The target is the antitoxin component of a bacterial toxin-antitoxin system.

Target sequence: MSDNFTIDNFESIYEAILLIEERFSEVSQAEDFVLSPHGVIMLDSIAMRLQVIGELVKKIKKSDPDIFTNFPNIEWGMIIRLRDIISHHYAVIDHEIIYDICKNHIPALKAAVSEILKK

Starting nanobody, numbered sequentially along the chain: QVQLVESGGGLVQAGGSLRLSCAASRSDFDLYIMGWYRQAPGKQRELVADIRIFGNTKYADSVKGRFTIARDNAKNTAYLQMNSLKPEDTAVYYCNARGITRSSGNLWGQGTQVTVSS

All structures and binding effects described here are computational predictions, with no experimental measurement behind them.

## Mutant 1

The first mutant carries N56→T/I100→Y. In the starting binder, N56 in CDR2 hydrogen-bonds to target D100 and H105, while I100 in CDR3 rests against target I97 and forms a backbone hydrogen bond with D94. The change decreases predicted affinity. The hydrogen bonds survive, but the tyrosine leaves target I97 for I85 and H89, perhaps because the ring fits poorly in the original space.

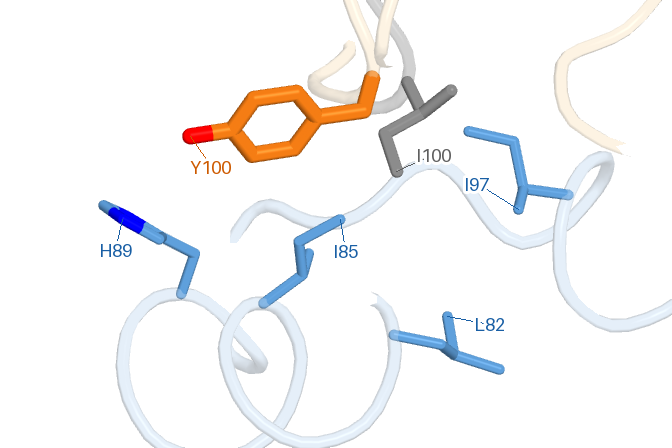
Binder I100→Y, with the old side chain in gray, the new in orange, and target L82, I85, H89 and I97 in blue. These views use one predicted model apiece and draw its polar contacts as dashes; the text follows the consensus of the predictions, so the two can differ.

## Mutant 2

D30→E/S103→M lengthens a CDR1 aspartate that touches target M78 and forms a salt bridge with R81, and replaces a CDR3 serine with no stable partner. The prediction is a large setback. No reliable binding mode emerges, so contacts cannot show which replacement is responsible.

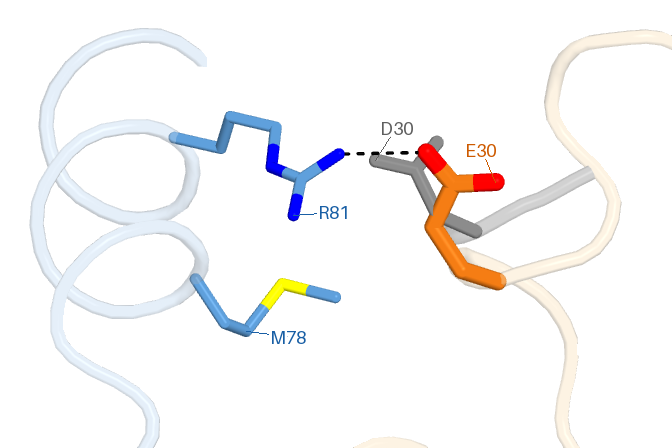
Binder D30→E beside target M78 and R81.

## Mutant 3

L31→I alters a CDR1 leucine lying against target M78, R81 and I85. The variant is expected to bind better and becomes the incumbent. Isoleucine retains target R81 and I85 but gives up M78, while binder I100 gains target I93. Branching nearer the backbone may suit this surface while preserving its hydrophobic cover.

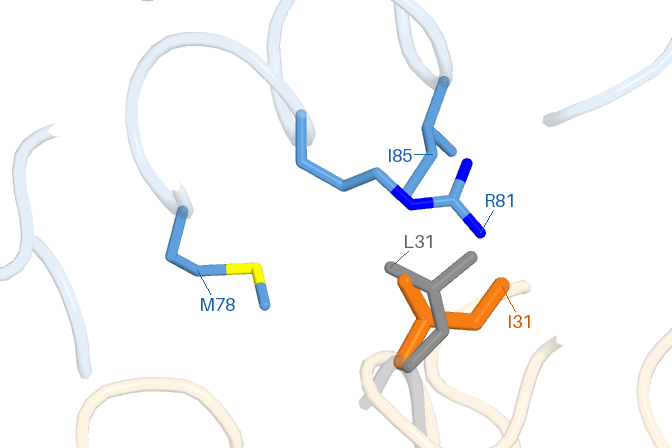
Binder L31→I with target M78, R81 and I85.

## Mutant 4

I53→M/I100→R replaces two binder isoleucines: I53 in CDR2, which meets target M78, and I100, which meets target I93 and I97. The change sharply decreases predicted affinity, and the binder cannot be placed with confidence. A charge among hydrophobic side chains is a plausible cause, although the methionine may also contribute.

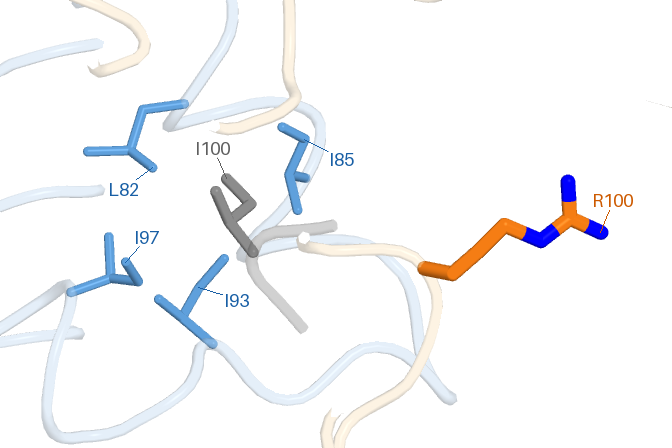
Binder I100→R, superimposed on the earlier design's pose, with target L82, I85, I93 and I97.

## Mutant 5

R52→Y/N56→T/I100→A/T101→I spans CDR2 and CDR3. Binder R52 grazes target E96 and D100, and binder N56 hydrogen-bonds to target D100 and H105. Binder I100 covers target I93 and I97, while its neighbour T101 meets target V92.

In sum, the prediction is an improvement, and all four replacements are carried forward. The tyrosine hydrogen-bonds to target E96 and lies against E96 and D100, the threonine preserves both hydrogen bonds, and the new CDR3 residues make only light contact. A broad ring with a polar tip may suit this acidic helix better than a flexible arginine, but this mutant alone cannot apportion credit.

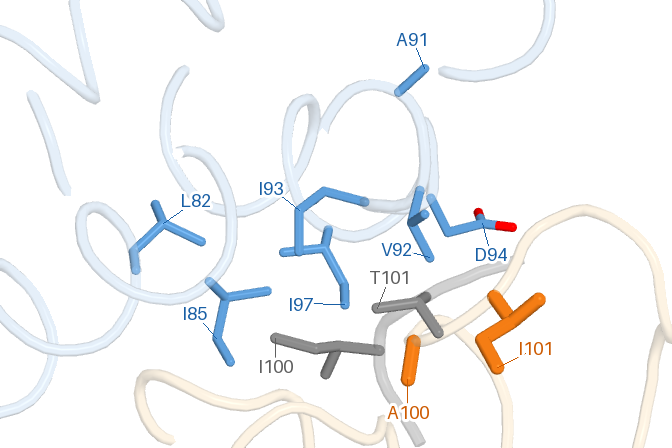
Binder I100→A/T101→I with target L82, I85, A91 to D94, and I97.

## Mutant 6

Y52→R/F54→Y removes the binder tyrosine at target E96 and D100 and adds a hydroxyl to binder F54, which nestles among target E75, M78, I79, I101 and H105. The variant is predicted to bind far worse and is dropped. With no dependable structure, the reason is conjectural: the tyrosine's contacts may be missed, and a largely hydrophobic pocket may resist a hydroxyl.

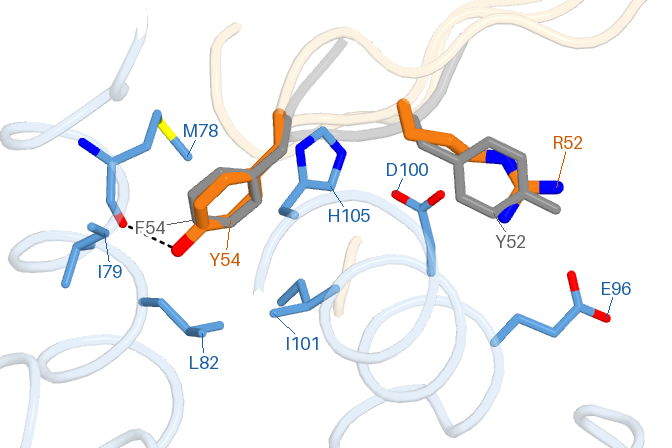
Binder Y52→R/F54→Y with target M78, I79, L82, E96, D100, I101 and H105.

## Mutant 7

G105→D replaces a CDR3 glycine that has no lasting contact with the target. The change leaves predicted affinity essentially unaltered, and the incumbent stands. The aspartate finds no partner either, consistent with a position outside the interface.

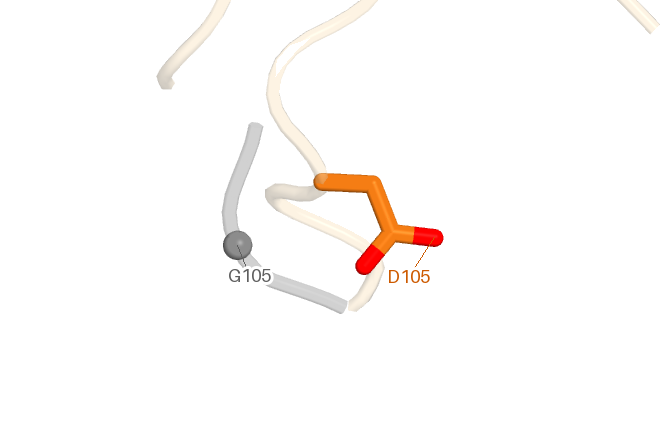
Binder G105→D, with no target residue near enough to draw.

## Mutant 8

Y52→E/R98→F alters two binder partners of target E96: the hydrogen-bonding tyrosine and a salt-bridging CDR3 arginine. The computed result is a major setback, with no credible arrangement of the complex. Adding a negative charge and removing a positive one beside target E96 and D100 probably creates repulsion.

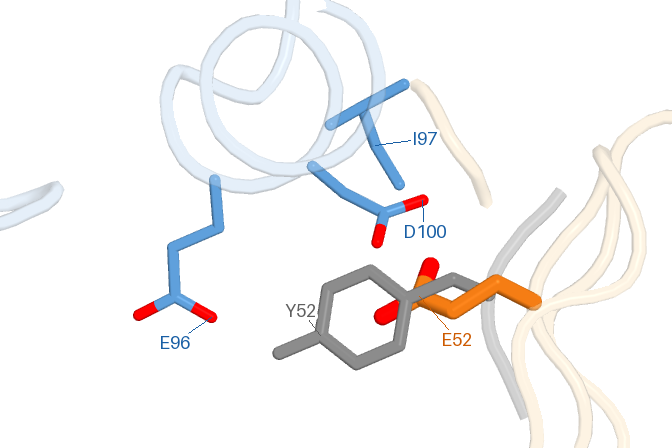
Binder Y52→E with target E96, I97 and D100.

## Mutant 9

I33→V/F54→Y shortens a CDR1 residue resting on target I97 and modifies the ring in the pocket around target M78, I79 and I101. The variant is discarded, its modelled binding much weaker. Both new residues keep their predecessors' partners, so the contacts do not explain the loss. Burying the hydroxyl without a hydrogen bond is one possible cost.

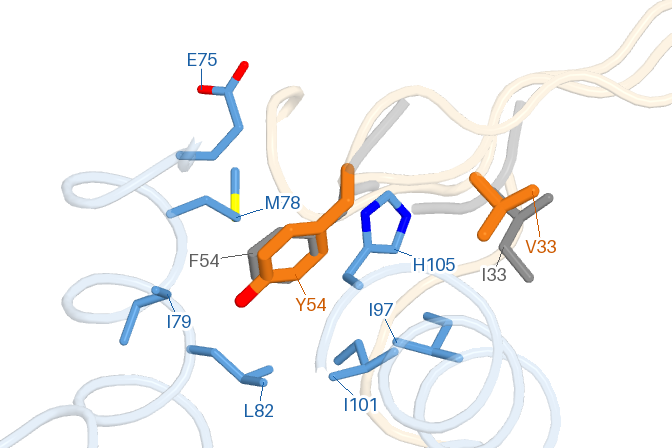
Binder I33→V/F54→Y with target E75, M78, I79, L82, I97, I101 and H105.

## Mutant 10

I33→A/I53→N/F54→Y/G55→D changes the binder's CDR1 contact with target I97 and three consecutive CDR2 residues. Of these, the isoleucine touches target M78 and I97, the phenylalanine fills its pocket, and the glycine brushes target H105. Predicted affinity falls steeply, and no trustworthy pose remains. Three more polar residues probably suit this hydrophobic patch poorly, though their effects cannot be separated from each other or from the alanine's.

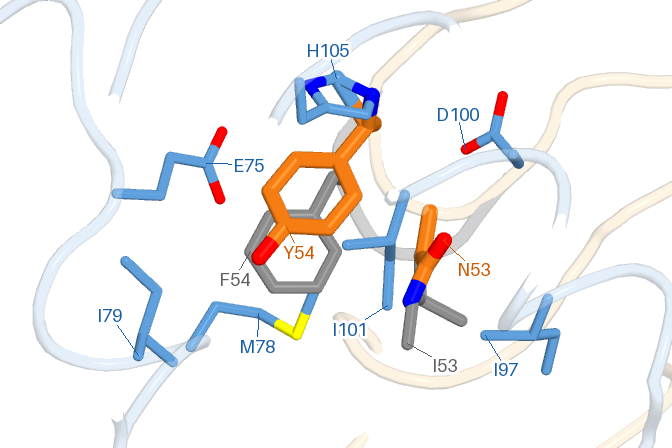
Binder I53→N/F54→Y with target E75, M78, I79, I97, D100, I101 and H105.

## Mutant 11

K58→R/G99→S concerns a CDR2 lysine with no persistent target contact and a CDR3 glycine that just reaches target D94. The pair amounts to a predicted improvement and joins the incumbent. Neither new side chain engages the target steadily, but binder Y52 now also meets target I97. Any benefit is presumably indirect, perhaps through loop conformation.

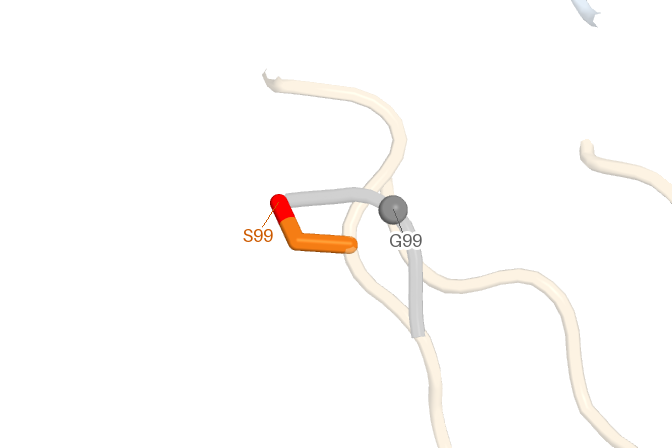
Binder G99→S, with the old binder superimposed on the new pose and no target residue close enough to draw.

## Mutant 12

I33→L/Y52→R/A100→I/I101→T restores three starting residues and introduces a leucine. Binder I33, Y52 and A100 all touch target I97, with the tyrosine also bonding to E96, while binder I101 lies on target I85 and H89. The variant is expected to bind far worse and is set aside. The arginine keeps only target D100, and the threonine trades target I85 for V92. Losing the tyrosine's contacts is a likely contributor.

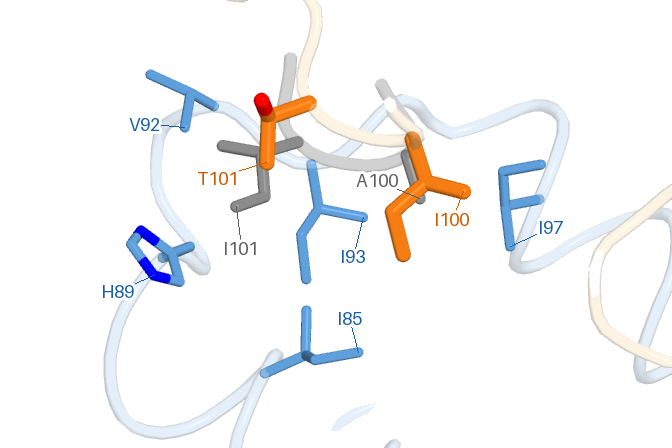
Binder A100→I/I101→T with target I85, H89, V92, I93 and I97.

## Mutant 13

A100→G removes the methyl group from a binder residue that touches target I97 and pairs with the backbone of D94. This single change greatly decreases predicted affinity. Glycine bonds to the backbones of target V92 and D94, but loses I97, as does binder Y52. Binder R102 also loses its backbone bond to target V92. The methyl probably both fills a small space and restrains the loop.

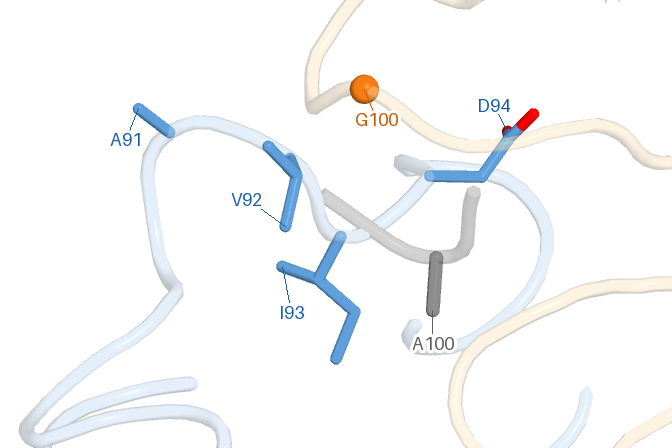
Binder A100→G, with the old binder superimposed on the new pose, beside target A91, V92, I93 and D94.

## Mutant 14

Y52→E/T56→I replaces two binder hydroxyl residues, the tyrosine bonded to target E96 and the threonine bonded to target D100 and H105. The predicted outcome is a severe setback, leaving the binder's placement uncertain. Glutamate would face like charges, and an isoleucine side chain cannot hydrogen-bond, so either could be responsible.

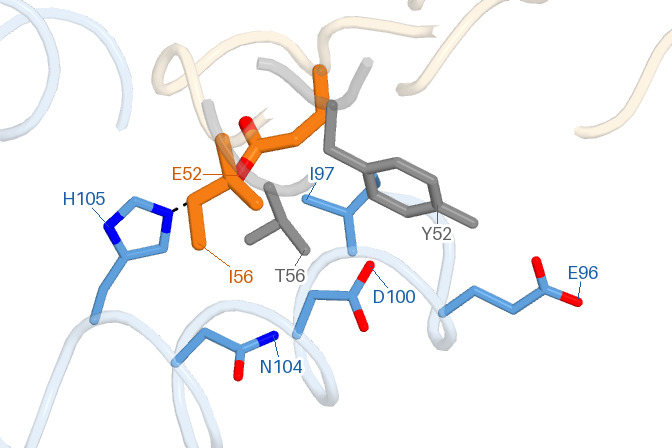
Binder Y52→E/T56→I with target E96, I97, D100, N104 and H105.

## Mutant 15

I33→V/S103→N trims the binder isoleucine on target I97 and exchanges a serine that lacks a regular partner. The variant is predicted to bind better and is kept as the incumbent. Valine only skims target I97 and asparagine makes no stable contact, so the gain has no evident structural explanation. Valine's acceptability here does suggest that F54→Y was the liability in mutant 9.

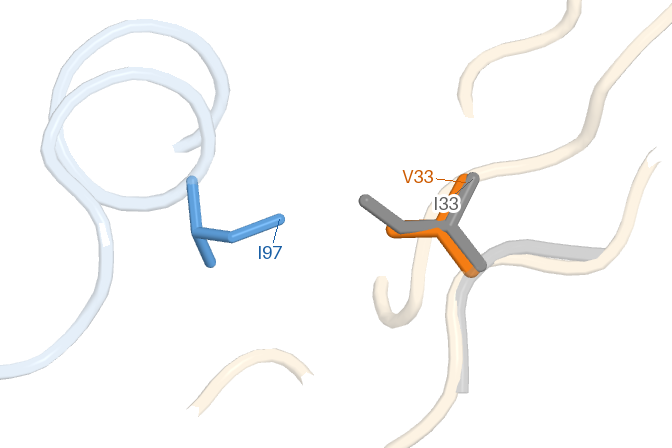
Binder I33→V beside target I97.

## Mutant 16

I31→W/A100→W enlarges two binder residues, the first lying on target R81 and I85, the second on target I97. The change markedly lowers computed affinity. Binder W31 adds target M78 and L82, while W100 leaves I97 for target I85, H89 and I93. Meanwhile, binder I53 loses target M78 and binder I101 loses target I85. The large rings appear to win their contacts by displacing well-fitted neighbours.

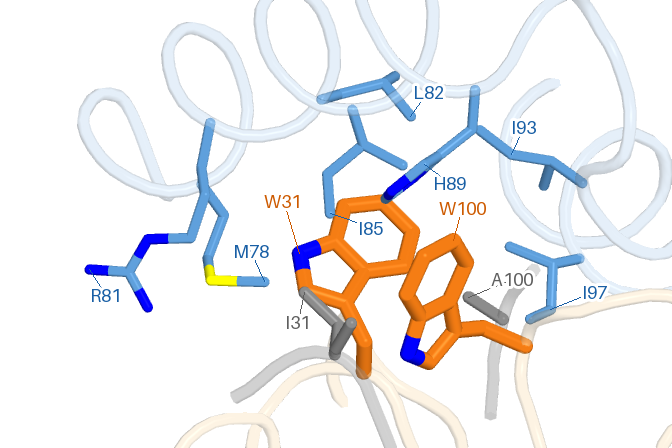
Binder I31→W/A100→W with target M78, R81, L82, I85, H89, I93 and I97.

## Mutant 17

I31→D places an acid where the binder's isoleucine touches target R81 and I85. The modelled result is a setback. The new aspartate forms a salt bridge with target R81, but binder D30 loses its own bridge and its contacts with M78 and R81. The replacement seems merely to transfer an existing charge pair, at the expense of nonpolar contact.

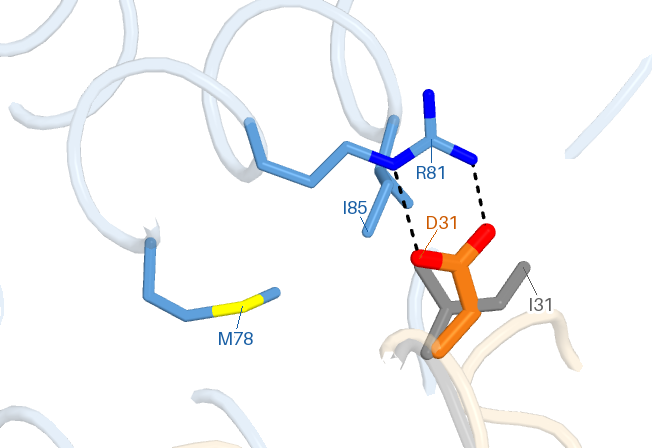
Binder I31→D with target M78, R81 and I85.

## Mutant 18

Y52→A removes the binder ring that spans target E96, I97 and D100 and hydrogen-bonds to E96. The variant is expected to bind worse and is not retained. Alanine makes only glancing contact with target D100. Because the replacement is made alone, it supports a contribution from the tyrosine itself.

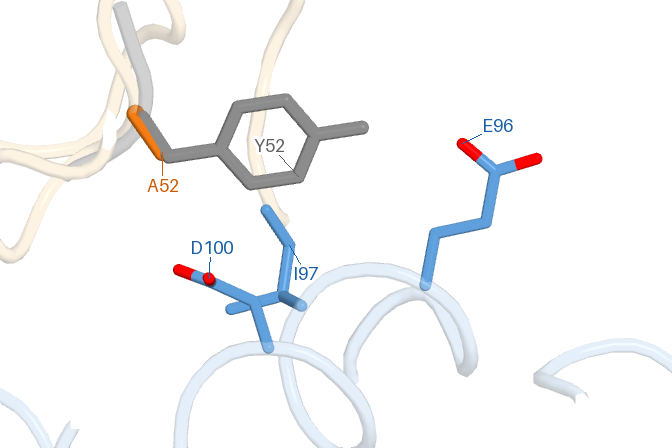
Binder Y52→A with target E96, I97 and D100.

## Mutant 19

V33→Y puts an aromatic ring where the binder's valine lightly touches target I97. The change strongly decreases predicted affinity. Tyrosine hydrogen-bonds to target D94 and the backbone of I97, but binder Y52 and A100 both lose I97, and binder I31 loses target R81. Its bulk probably disrupts more packing than the new bonds can repay.

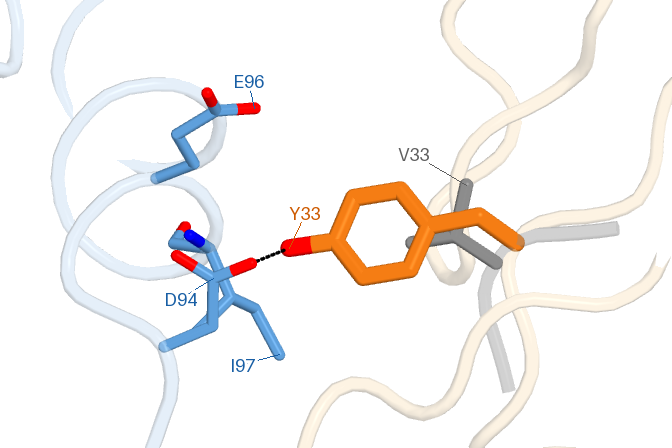
Binder V33→Y with target D94, E96 and I97.

## The resulting design

The best design is mutant 15, which carries L31→I/I33→V/R52→Y/N56→T/K58→R/G99→S/I100→A/T101→I/S103→N. It is predicted to bind far better than the starting nanobody, and its interface is modelled with confidence.

Final sequence: QVQLVESGGGLVQAGGSLRLSCAASRSDFDIYVMGWYRQAPGKQRELVADIYIFGTTRYADSVKGRFTIARDNAKNTAYLQMNSLKPEDTAVYYCNARSAIRNSGNLWGQGTQVTVSS

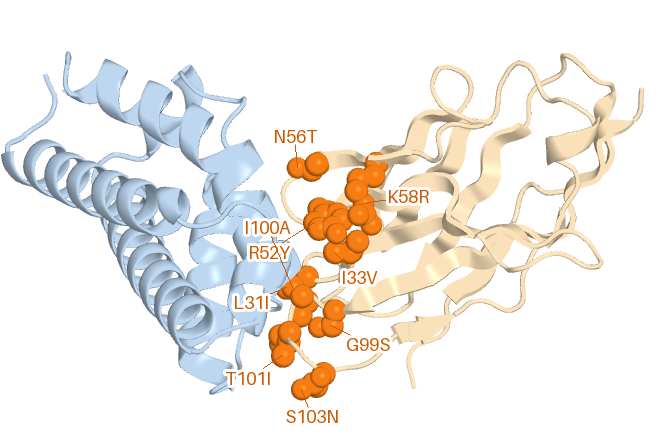
The final complex, with the target in pale blue, the binder in pale orange, and side chains that differ from the start as orange spheres.

The predictions favor a binder that covers the target's hydrophobic helical surface with closely fitted side chains. Binder F54 occupies the pocket around target M78, I79 and I101, and binder I53 spans target M78 and I97. Isoleucines at binder positions 31 and 101 both meet target I85. Near target I97, the favored residues are small: valine at binder position 33 and alanine at 100, although both enter alongside other replacements.

Around this core, the favored design pairs polar groups with specific partners. Binder D30 forms a salt bridge with target R81, and binder R98 with target D94 and E96. Tyrosine at binder position 52 combines packing with a hydrogen bond to target E96, and a small polar residue at binder position 56 bonds to target D100 and H105. The backbones of binder A100 and R102 hold the target loop at D94 and V92.

Single replacements argue against aspartate at binder position 31, tyrosine at 33, alanine at 52 and glycine at 100. Combined replacements argue, less directly, against tyrosine at 54, charged residues at 52 and bulky ones at 100. Above all, the predictions favor preserving the fit of neighbouring residues over adding a ring, hydrogen bond or salt bridge that displaces them.